The starting design is a nanobody that sits across several strands and neighboring loops of its target, a glyoxalase/bleomycin resistance protein/dioxygenase from Bacillota.

Target sequence: MYKGLGHIALTVADMDASISFYCRQLGFEEAFAIHDDEGNPWIEYIKIAPGQFIELFHGGRVHVETAPGTIGFNHLCVEVTDMAALVRHLNEQGVPIDVGPLRGKDFNEQCWVTDPDGNPIEFMAIDPRSPHVKS

Starting nanobody: QLQLVESGGGLVQAGGSLRLSCTASGSVYSAGWFRQGPGKEREFVAYIFLRMGISYYADSVKGRFTISRDNAKNTLYLQMNSLKSEDTAVYYCAARPGARRSKLVWGKGTRVTVSS

The two are predicted to dock like this:
């Protein structure tokens, strides 16, 4: 029935900044764009892995509330193969690391960054001891 | 422009305690503490994401340091207990502003020296 997660969608304030962050700095592939009926840029597709995308929508103007307990989307997590290599890459690309690297209660390594619009992104390397391995 | 002002650093004997403060001039999405010891690179100490309400700690300080926030005063705290000589460093407050294209903003730092 289900084949997996297809994409997550974000509305962004500055598409050039978001493309620079996700593609140039993080190393994701800019896959394709969709234009509206008037020929204006509308949606940019960023490939994380085969069949998995981030959709970036133009036109963001209002930021998300930051109060504790705000209901809604929490964060994006991207699985990585090597946490040390990821941290080295982020440092080389000038991406500030907010948290970590550190080992979580699930034994997985994690670190966190923030995208240009304030969306938290977790990077996670799966540890063999993790419940994730047995699922 | 978001501005961050740290205070509370100083000289303390091993086993002692200090409380660092960081006051922000505007709204903050997330904030934390980093440190740079002599001859070392700056490292993560503690961080809080306001929406999640969850705090993260470096393994080297877990159980000894506590990050907290007073929303009314727009102030971030770092309570440092059971201090060790390896905790000697310049401690920096860092925060992401509430602005949409936020960058991590840094304070000027406050020095903590732990003597044996």
């Amino acid at each position: 029935m289900y084949k997996g997660l297809g994409h997550i969608a974000l509305t962004v304030a500055d598409m050039d900044a978001s493309i620079s962050f996700y593609c140039r700095q993080l190393g994701f592939e800019e896959a394709f764009a969709i234009h509206d009926d008037e020929g204006n840029p509308w949606i940019e597709y960023i490939k994380i892995a085969p069949g998995q995308f981030i959709e970036l929508f133009h036109g963001g103007r209002v930021h998300v509330e930051t109060a504790p307990g705000t209901i809604g989307f929490n964060h994006l997590c991207v699985e990585v193969t090597d946490m040390a290599a990821l941290v080295r890459h982020l440092n080389e690309q000038g991406v500030p690391i907010d948290v970590g690297p550190l080992r979580g209660k699930d034994f997985n390594e994690q670190c966190w960054v923030t995208d240009p619009d304030g969306n938290p992104i977790e990077f996670m390397a799966i540890d063999p001891r993790s419940p994730h391995v047995k699922s | 422009q978001l501005q961050l002002v740290e205070s509370g650093g100083g000289l303390v004997q091993a086993g002692g305690s200090l409380r660092l403060s960081c006051t922000a001039s505007g709204s903050v999405y997330s904030a934390g503490w980093f440190r740079q010891g002599p001859g070392k690179e700056r490292e993560f100490v503690a961080y809080i994401f306001l929406r999640m309400g969850i705090s993260y700690y470096a393994d080297s300080v877990k159980g000894r340091f506590t990050i907290s926030r007073d929303n009314a005063k727009n102030t971030l705290y770092l309570q440092m207990n059971s201090l060790k000589s390896e905790d000697t460093a310049v401690y920096y407050c860092a925060a992401r502003p509430g602005a949409r294209r936020s960058k991590l903003v840094w304070g000027k730092g406050t020095r903590v020296t732990v003597s044996s």

All structures here are predicted, and effects on binding are judged by scoring those models, without measurement. Residues are numbered sequentially along each chain, not by an antibody scheme.

The binder's Phe34, Phe44, Tyr47, Phe49 and Tyr56 cover a target patch that includes Asp98, Val99, Leu102 and Trp112. Binder Arg96 forms a salt bridge with target Asp98, and binder Leu104 rests on target Pro96. The binder's Tyr29 and Arg51 meet target Thr66, while its Met52 lies against target Asn74, His75, Trp112 and Pro120. This is the first working design.

What happens with R96K, which exchanges one positive side chain for another?

Prediction: The variant scores far below the starting design. Besides pairing with target Asp98, arginine lies against Thr114 and hydrogen-bonds to it. With lysine, the binder cannot be placed reliably, which suggests that charge alone does not replace arginine's flat guanidinium group.

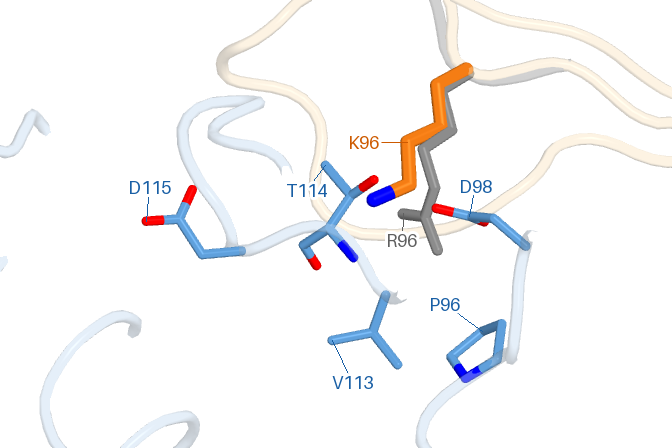
R96K is laid onto the earlier pose near Pro96, Asp98 and Thr114, with the old side chain gray, the new one orange and target residues blue. Dashes in these pictures mark polar contacts in a single prediction; only those that persist from model to model count as bonds in the text.

How does Y47K, a lysine in place of an aromatic residue, fare?

Prediction: It is expected to be a much weaker binder. Tyr47 lies against target Asp98 and Val99, and the variant has no dependable pose. Lysine might seem a partner for the aspartate, but the ring's broad surface probably matters more.

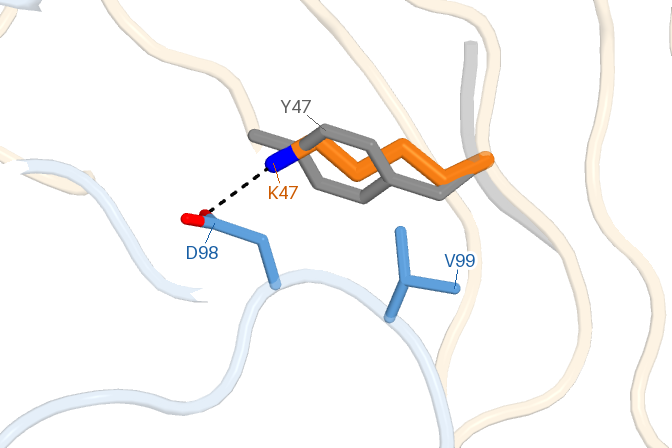
Y47K is shown with target Asp98 and Val99.

What does Y56L do?

Prediction: It is predicted to weaken binding. Tyrosine spans target Val99, Leu102 and Trp112, whereas leucine misses Leu102. The pose also shifts: among other changes, binder Tyr29 trades target Thr66 for Asp117, and binder Phe49 trades Val99 for Asp98. The smaller side chain seems to cover this hydrophobic patch less well.

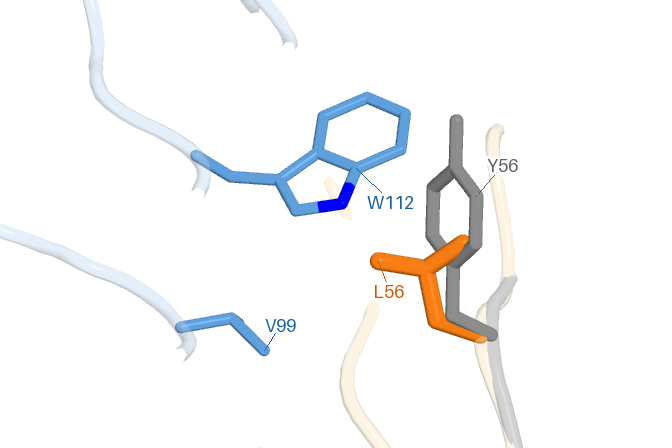
Y56L is shown with target Val99 and Trp112, the old binder laid onto the new pose.

What about a small polar residue there, Y56N?

Prediction: The modelled interaction gets much weaker. No trustworthy arrangement of the complex emerges. A short amide is presumably a poor substitute for a ring lying on target Val99, Leu102 and Trp112.

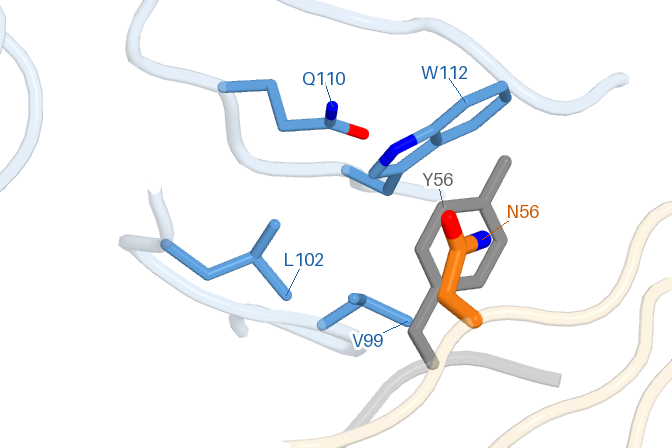
Y56N appears beside target Val99, Leu102, Gln110 and Trp112.

How does R101Y compare with the working design?

Prediction: It scores below it. Arg101 only grazes target Pro116, while the tyrosine makes a main-chain hydrogen bond with that residue, and binder Phe49 gains contact with target Asp98. These added contacts do not explain the decline.

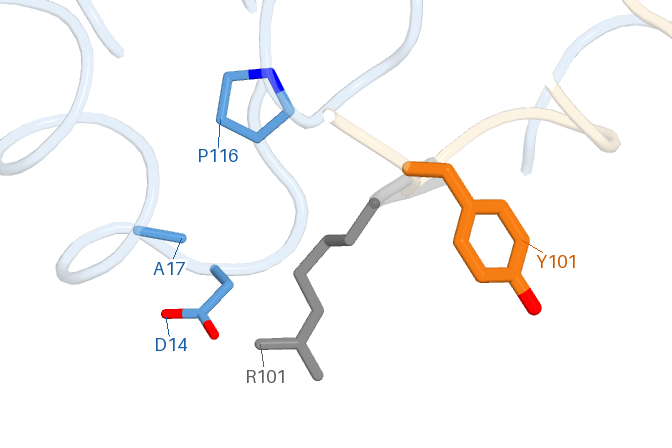
R101Y is shown with target Asp14, Ala17 and Pro116.

What follows from R96T?

Prediction: The mutation is predicted to impair binding severely. The binder's placement becomes uncertain. Threonine can form hydrogen bonds, but it is neutral and probably too short to link target Asp98 and Thr114 as arginine does. The working design is still the starting sequence.

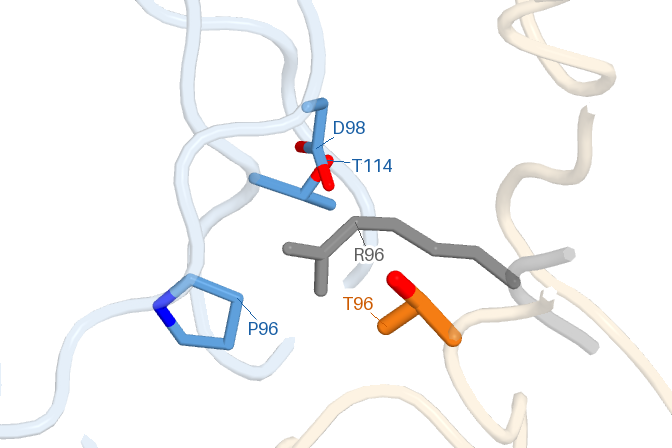
R96T appears with target Pro96, Asp98 and Thr114.

What is the effect of L50D, which puts an acid at the edge of the interface?

Prediction: It is predicted to strengthen binding greatly, and it enters the working design. Leucine brushes target Thr66 and Pro68, and aspartate touches Ala67 and Pro68 just as lightly. The gains appear next door: binder Arg51 now hydrogen-bonds to target Asn119 and rests on Pro120, and binder Phe49 reaches target Asp98. The benefit may therefore be indirect, with aspartate helping its loop position those neighbors.

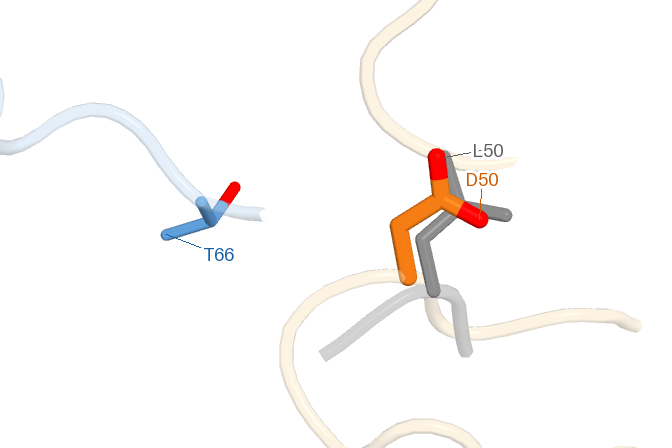
L50D is shown near target Thr66.

With Asp50 in place, how does R96H fare?

Prediction: It scores far below the new working design. Histidine hydrogen-bonds to target Asp98 and still touches Thr114, but the salt bridge and the hydrogen bond to Thr114 are gone. Elsewhere, binder Tyr29 changes hydrogen-bond partners, and binder Phe44 and Arg101 lose target Leu102 and His63, respectively. A shorter, mostly neutral side chain apparently does only part of arginine's job.

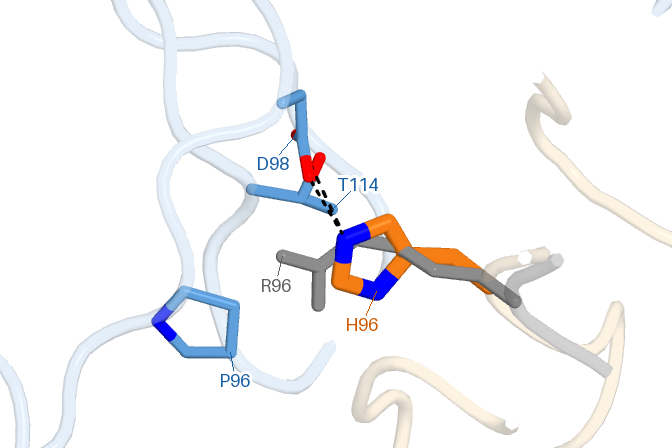
R96H is shown with target Pro96, Asp98 and Thr114.

What if the binder's aspartate becomes aromatic, as in D50Y?

Prediction: The modelled interaction gets weaker, so Asp50 stays. Tyrosine only skims target Thr66, Ala67 and Pro68, while binder Arg51 loses its hold on target Asn119 and Pro120. This supports the idea that position 50 acts through its neighbor.

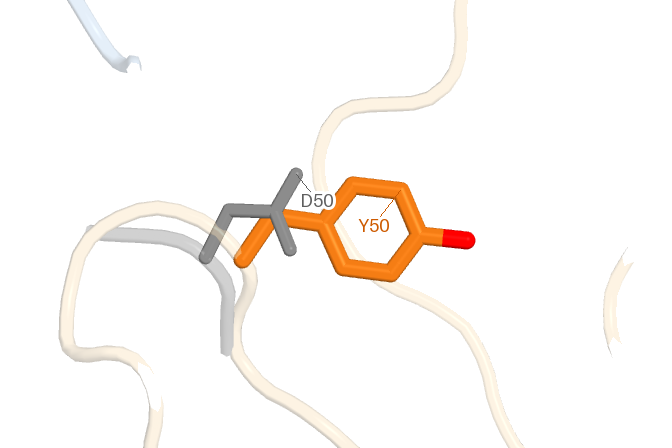
D50Y is shown with no target residue close enough to draw.

How does the complex respond to F49Q?

Prediction: This variant is expected to be a far weaker binder. Phe49 sits against target Asp98, Val99 and Trp112, and with glutamine the model finds no convincing pose. A flexible polar side chain likely cannot match the ring's fit against valine and tryptophan.

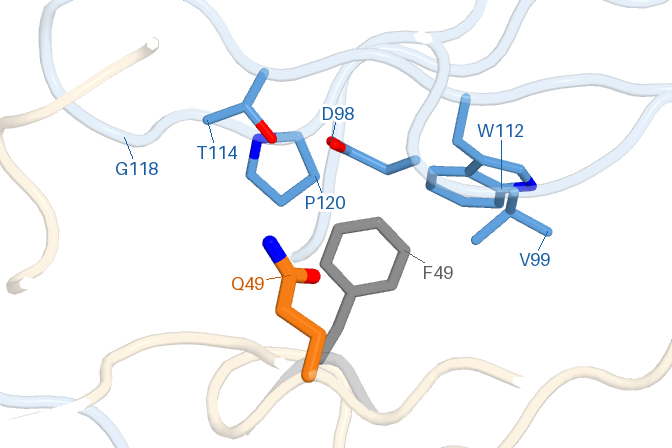
F49Q appears among target residues including Asp98, Val99, Trp112 and Pro120.

What does a negative charge do in Y56E?

Prediction: It is predicted to weaken binding sharply. The pose is too uncertain for new contacts to be read. Glutamate would bring a charge to the nonpolar surface of target Val99, Leu102 and Trp112, where shedding its water is probably costly.

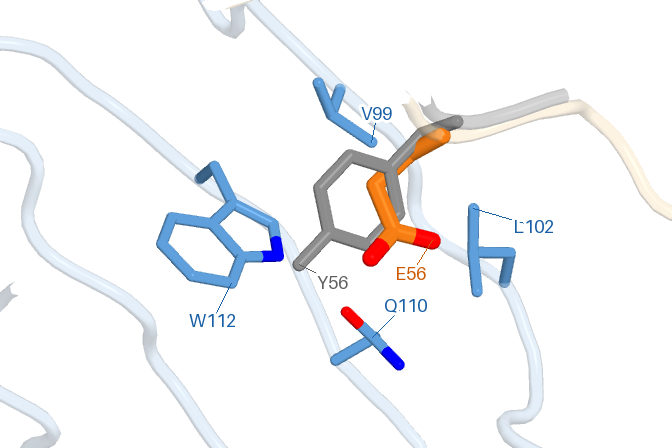
Y56E is shown with target Val99, Leu102, Gln110 and Trp112.

What comes of enlarging a ring with F49W?

Prediction: The variant scores below the working design. Tryptophan keeps phenylalanine's contacts with target Asp98, Val99 and Trp112 and adds Pro120. The contacts leave the drop unexplained, though the bulkier ring may fit less comfortably.

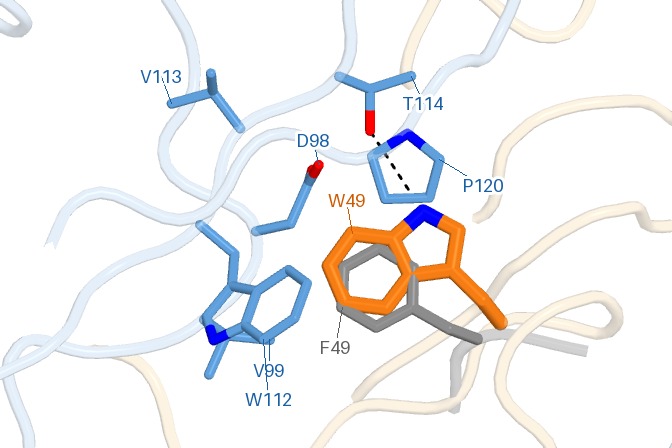
F49W is shown among target residues including Asp98, Val99, Trp112 and Pro120.

How does tryptophan fare at another site, in L104W?

Prediction: The modelled interaction gets far weaker. Leu104 rests on target Pro96, whereas the tryptophan variant has no reliable placement. There may be too little room for an indole ring here.

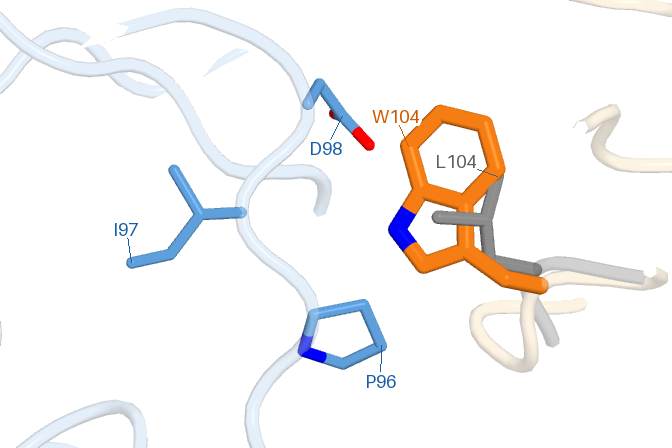
L104W is laid onto the earlier pose beside target Pro96, Ile97 and Asp98.

What does Y47V, a compact hydrophobic replacement, do?

Prediction: It is predicted to impair binding greatly. The model no longer settles on a credible complex. Since both valine and lysine fare poorly, covering target Asp98 and Val99 seems to call for tyrosine's size and flat shape.

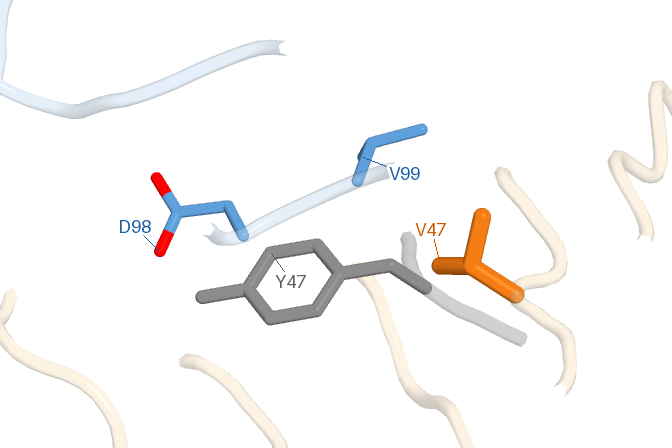
Y47V appears with target Asp98 and Val99.

What happens when R96Y brings a ring and a hydroxyl toward target Asp98?

Prediction: The variant scores far below the working design. No dependable pose shows what replaces arginine's bonds to target Asp98 and Thr114. Tyrosine is long, but it cannot supply the salt bridge.

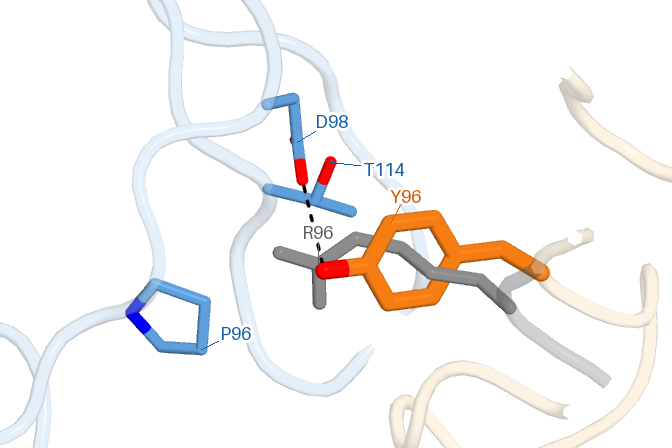
R96Y is shown with target Pro96, Asp98 and Thr114.

What is the effect of removing a side chain with S102G?

Prediction: It is predicted to improve binding, and Gly102 joins Asp50 in the working design. Serine leans on target Pro116, whereas glycine forms a hydrogen bond with it, backbone to backbone. Glycine's wider range of backbone angles may let the loop adopt the geometry for that bond.

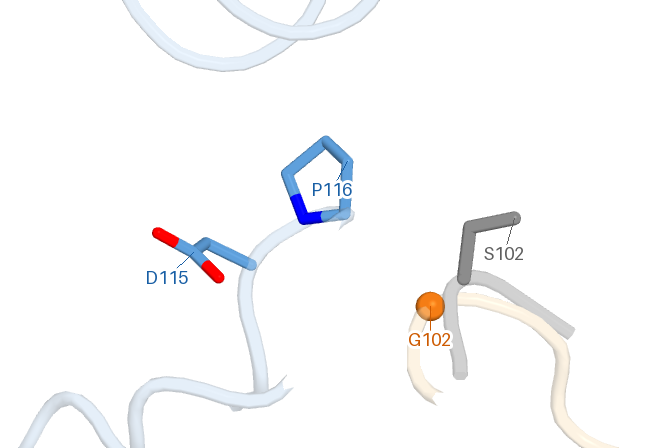
S102G appears beside target Asp115 and Pro116.

How does R96Y fare once Gly102 is present?

Prediction: It is expected to be a much weaker binder than the working design. This time tyrosine is placed against target Asp98 and Thr114 and hydrogen-bonds to Asp98, but the salt bridge and the hydrogen bond to Thr114 disappear. Binder Asp50 gains a hydrogen bond to target Thr66, while binder Phe49, Arg101 and Gly102 lose their links to target Asp98, Gly118 and Pro116, respectively. As with histidine, a hydrogen bond seems insufficient to replace arginine's interactions.

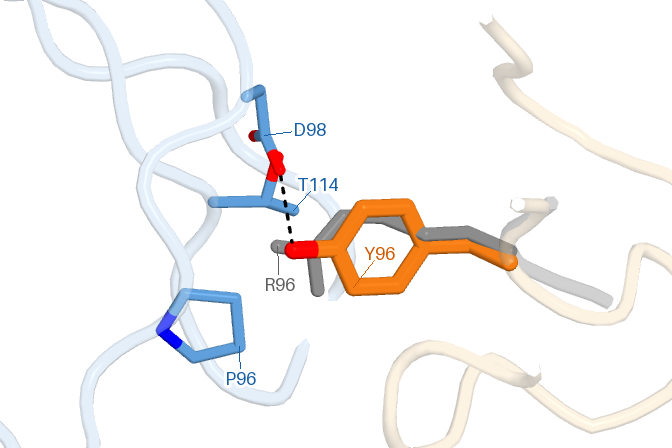
R96Y appears beside target Pro96, Asp98 and Thr114.

The best design of the series is L50D+S102G, which scores far above the start and has a confidently predicted interface.

Final nanobody: QLQLVESGGGLVQAGGSLRLSCTASGSVYSAGWFRQGPGKEREFVAYIFDRMGISYYADSVKGRFTISRDNAKNTLYLQMNSLKSEDTAVYYCAARPGARRGKLVWGKGTRVTVSS

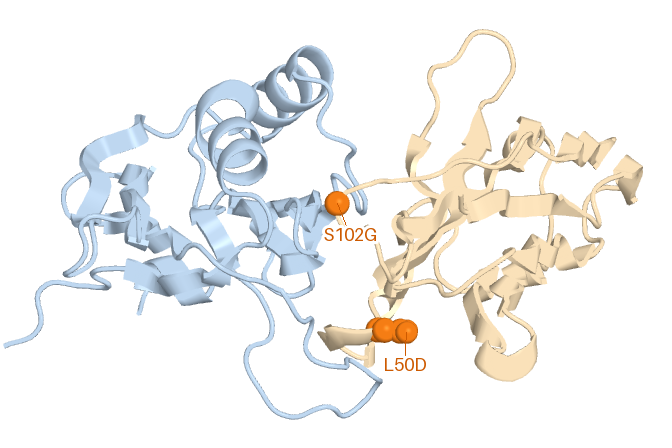
The whole final complex is shown with the target pale blue, the binder pale orange and the side chains that differ from the start as orange spheres.

Against this target, the predictions favor a binder with arginine at position 96, pairing with target Asp98 and hydrogen-bonding to Thr114. Lysine, threonine, histidine and tyrosine all fall far short there. They also favor the binder's aromatic Tyr47, Phe49 and Tyr56 over the target's Asp98, Val99, Leu102 and Trp112, with binder Leu104 on target Pro96.

In the binder's loops, the predictions prefer aspartate at 50, apparently to help Arg51 engage the target, and glycine at 102 for a backbone bond to target Pro116. They argue against replacing the three rings with charged, polar or smaller aliphatic side chains, against tryptophan at 49 or 104, and against tyrosine at 101. As F49W and R101Y show, an added contact does not by itself mean stronger predicted binding.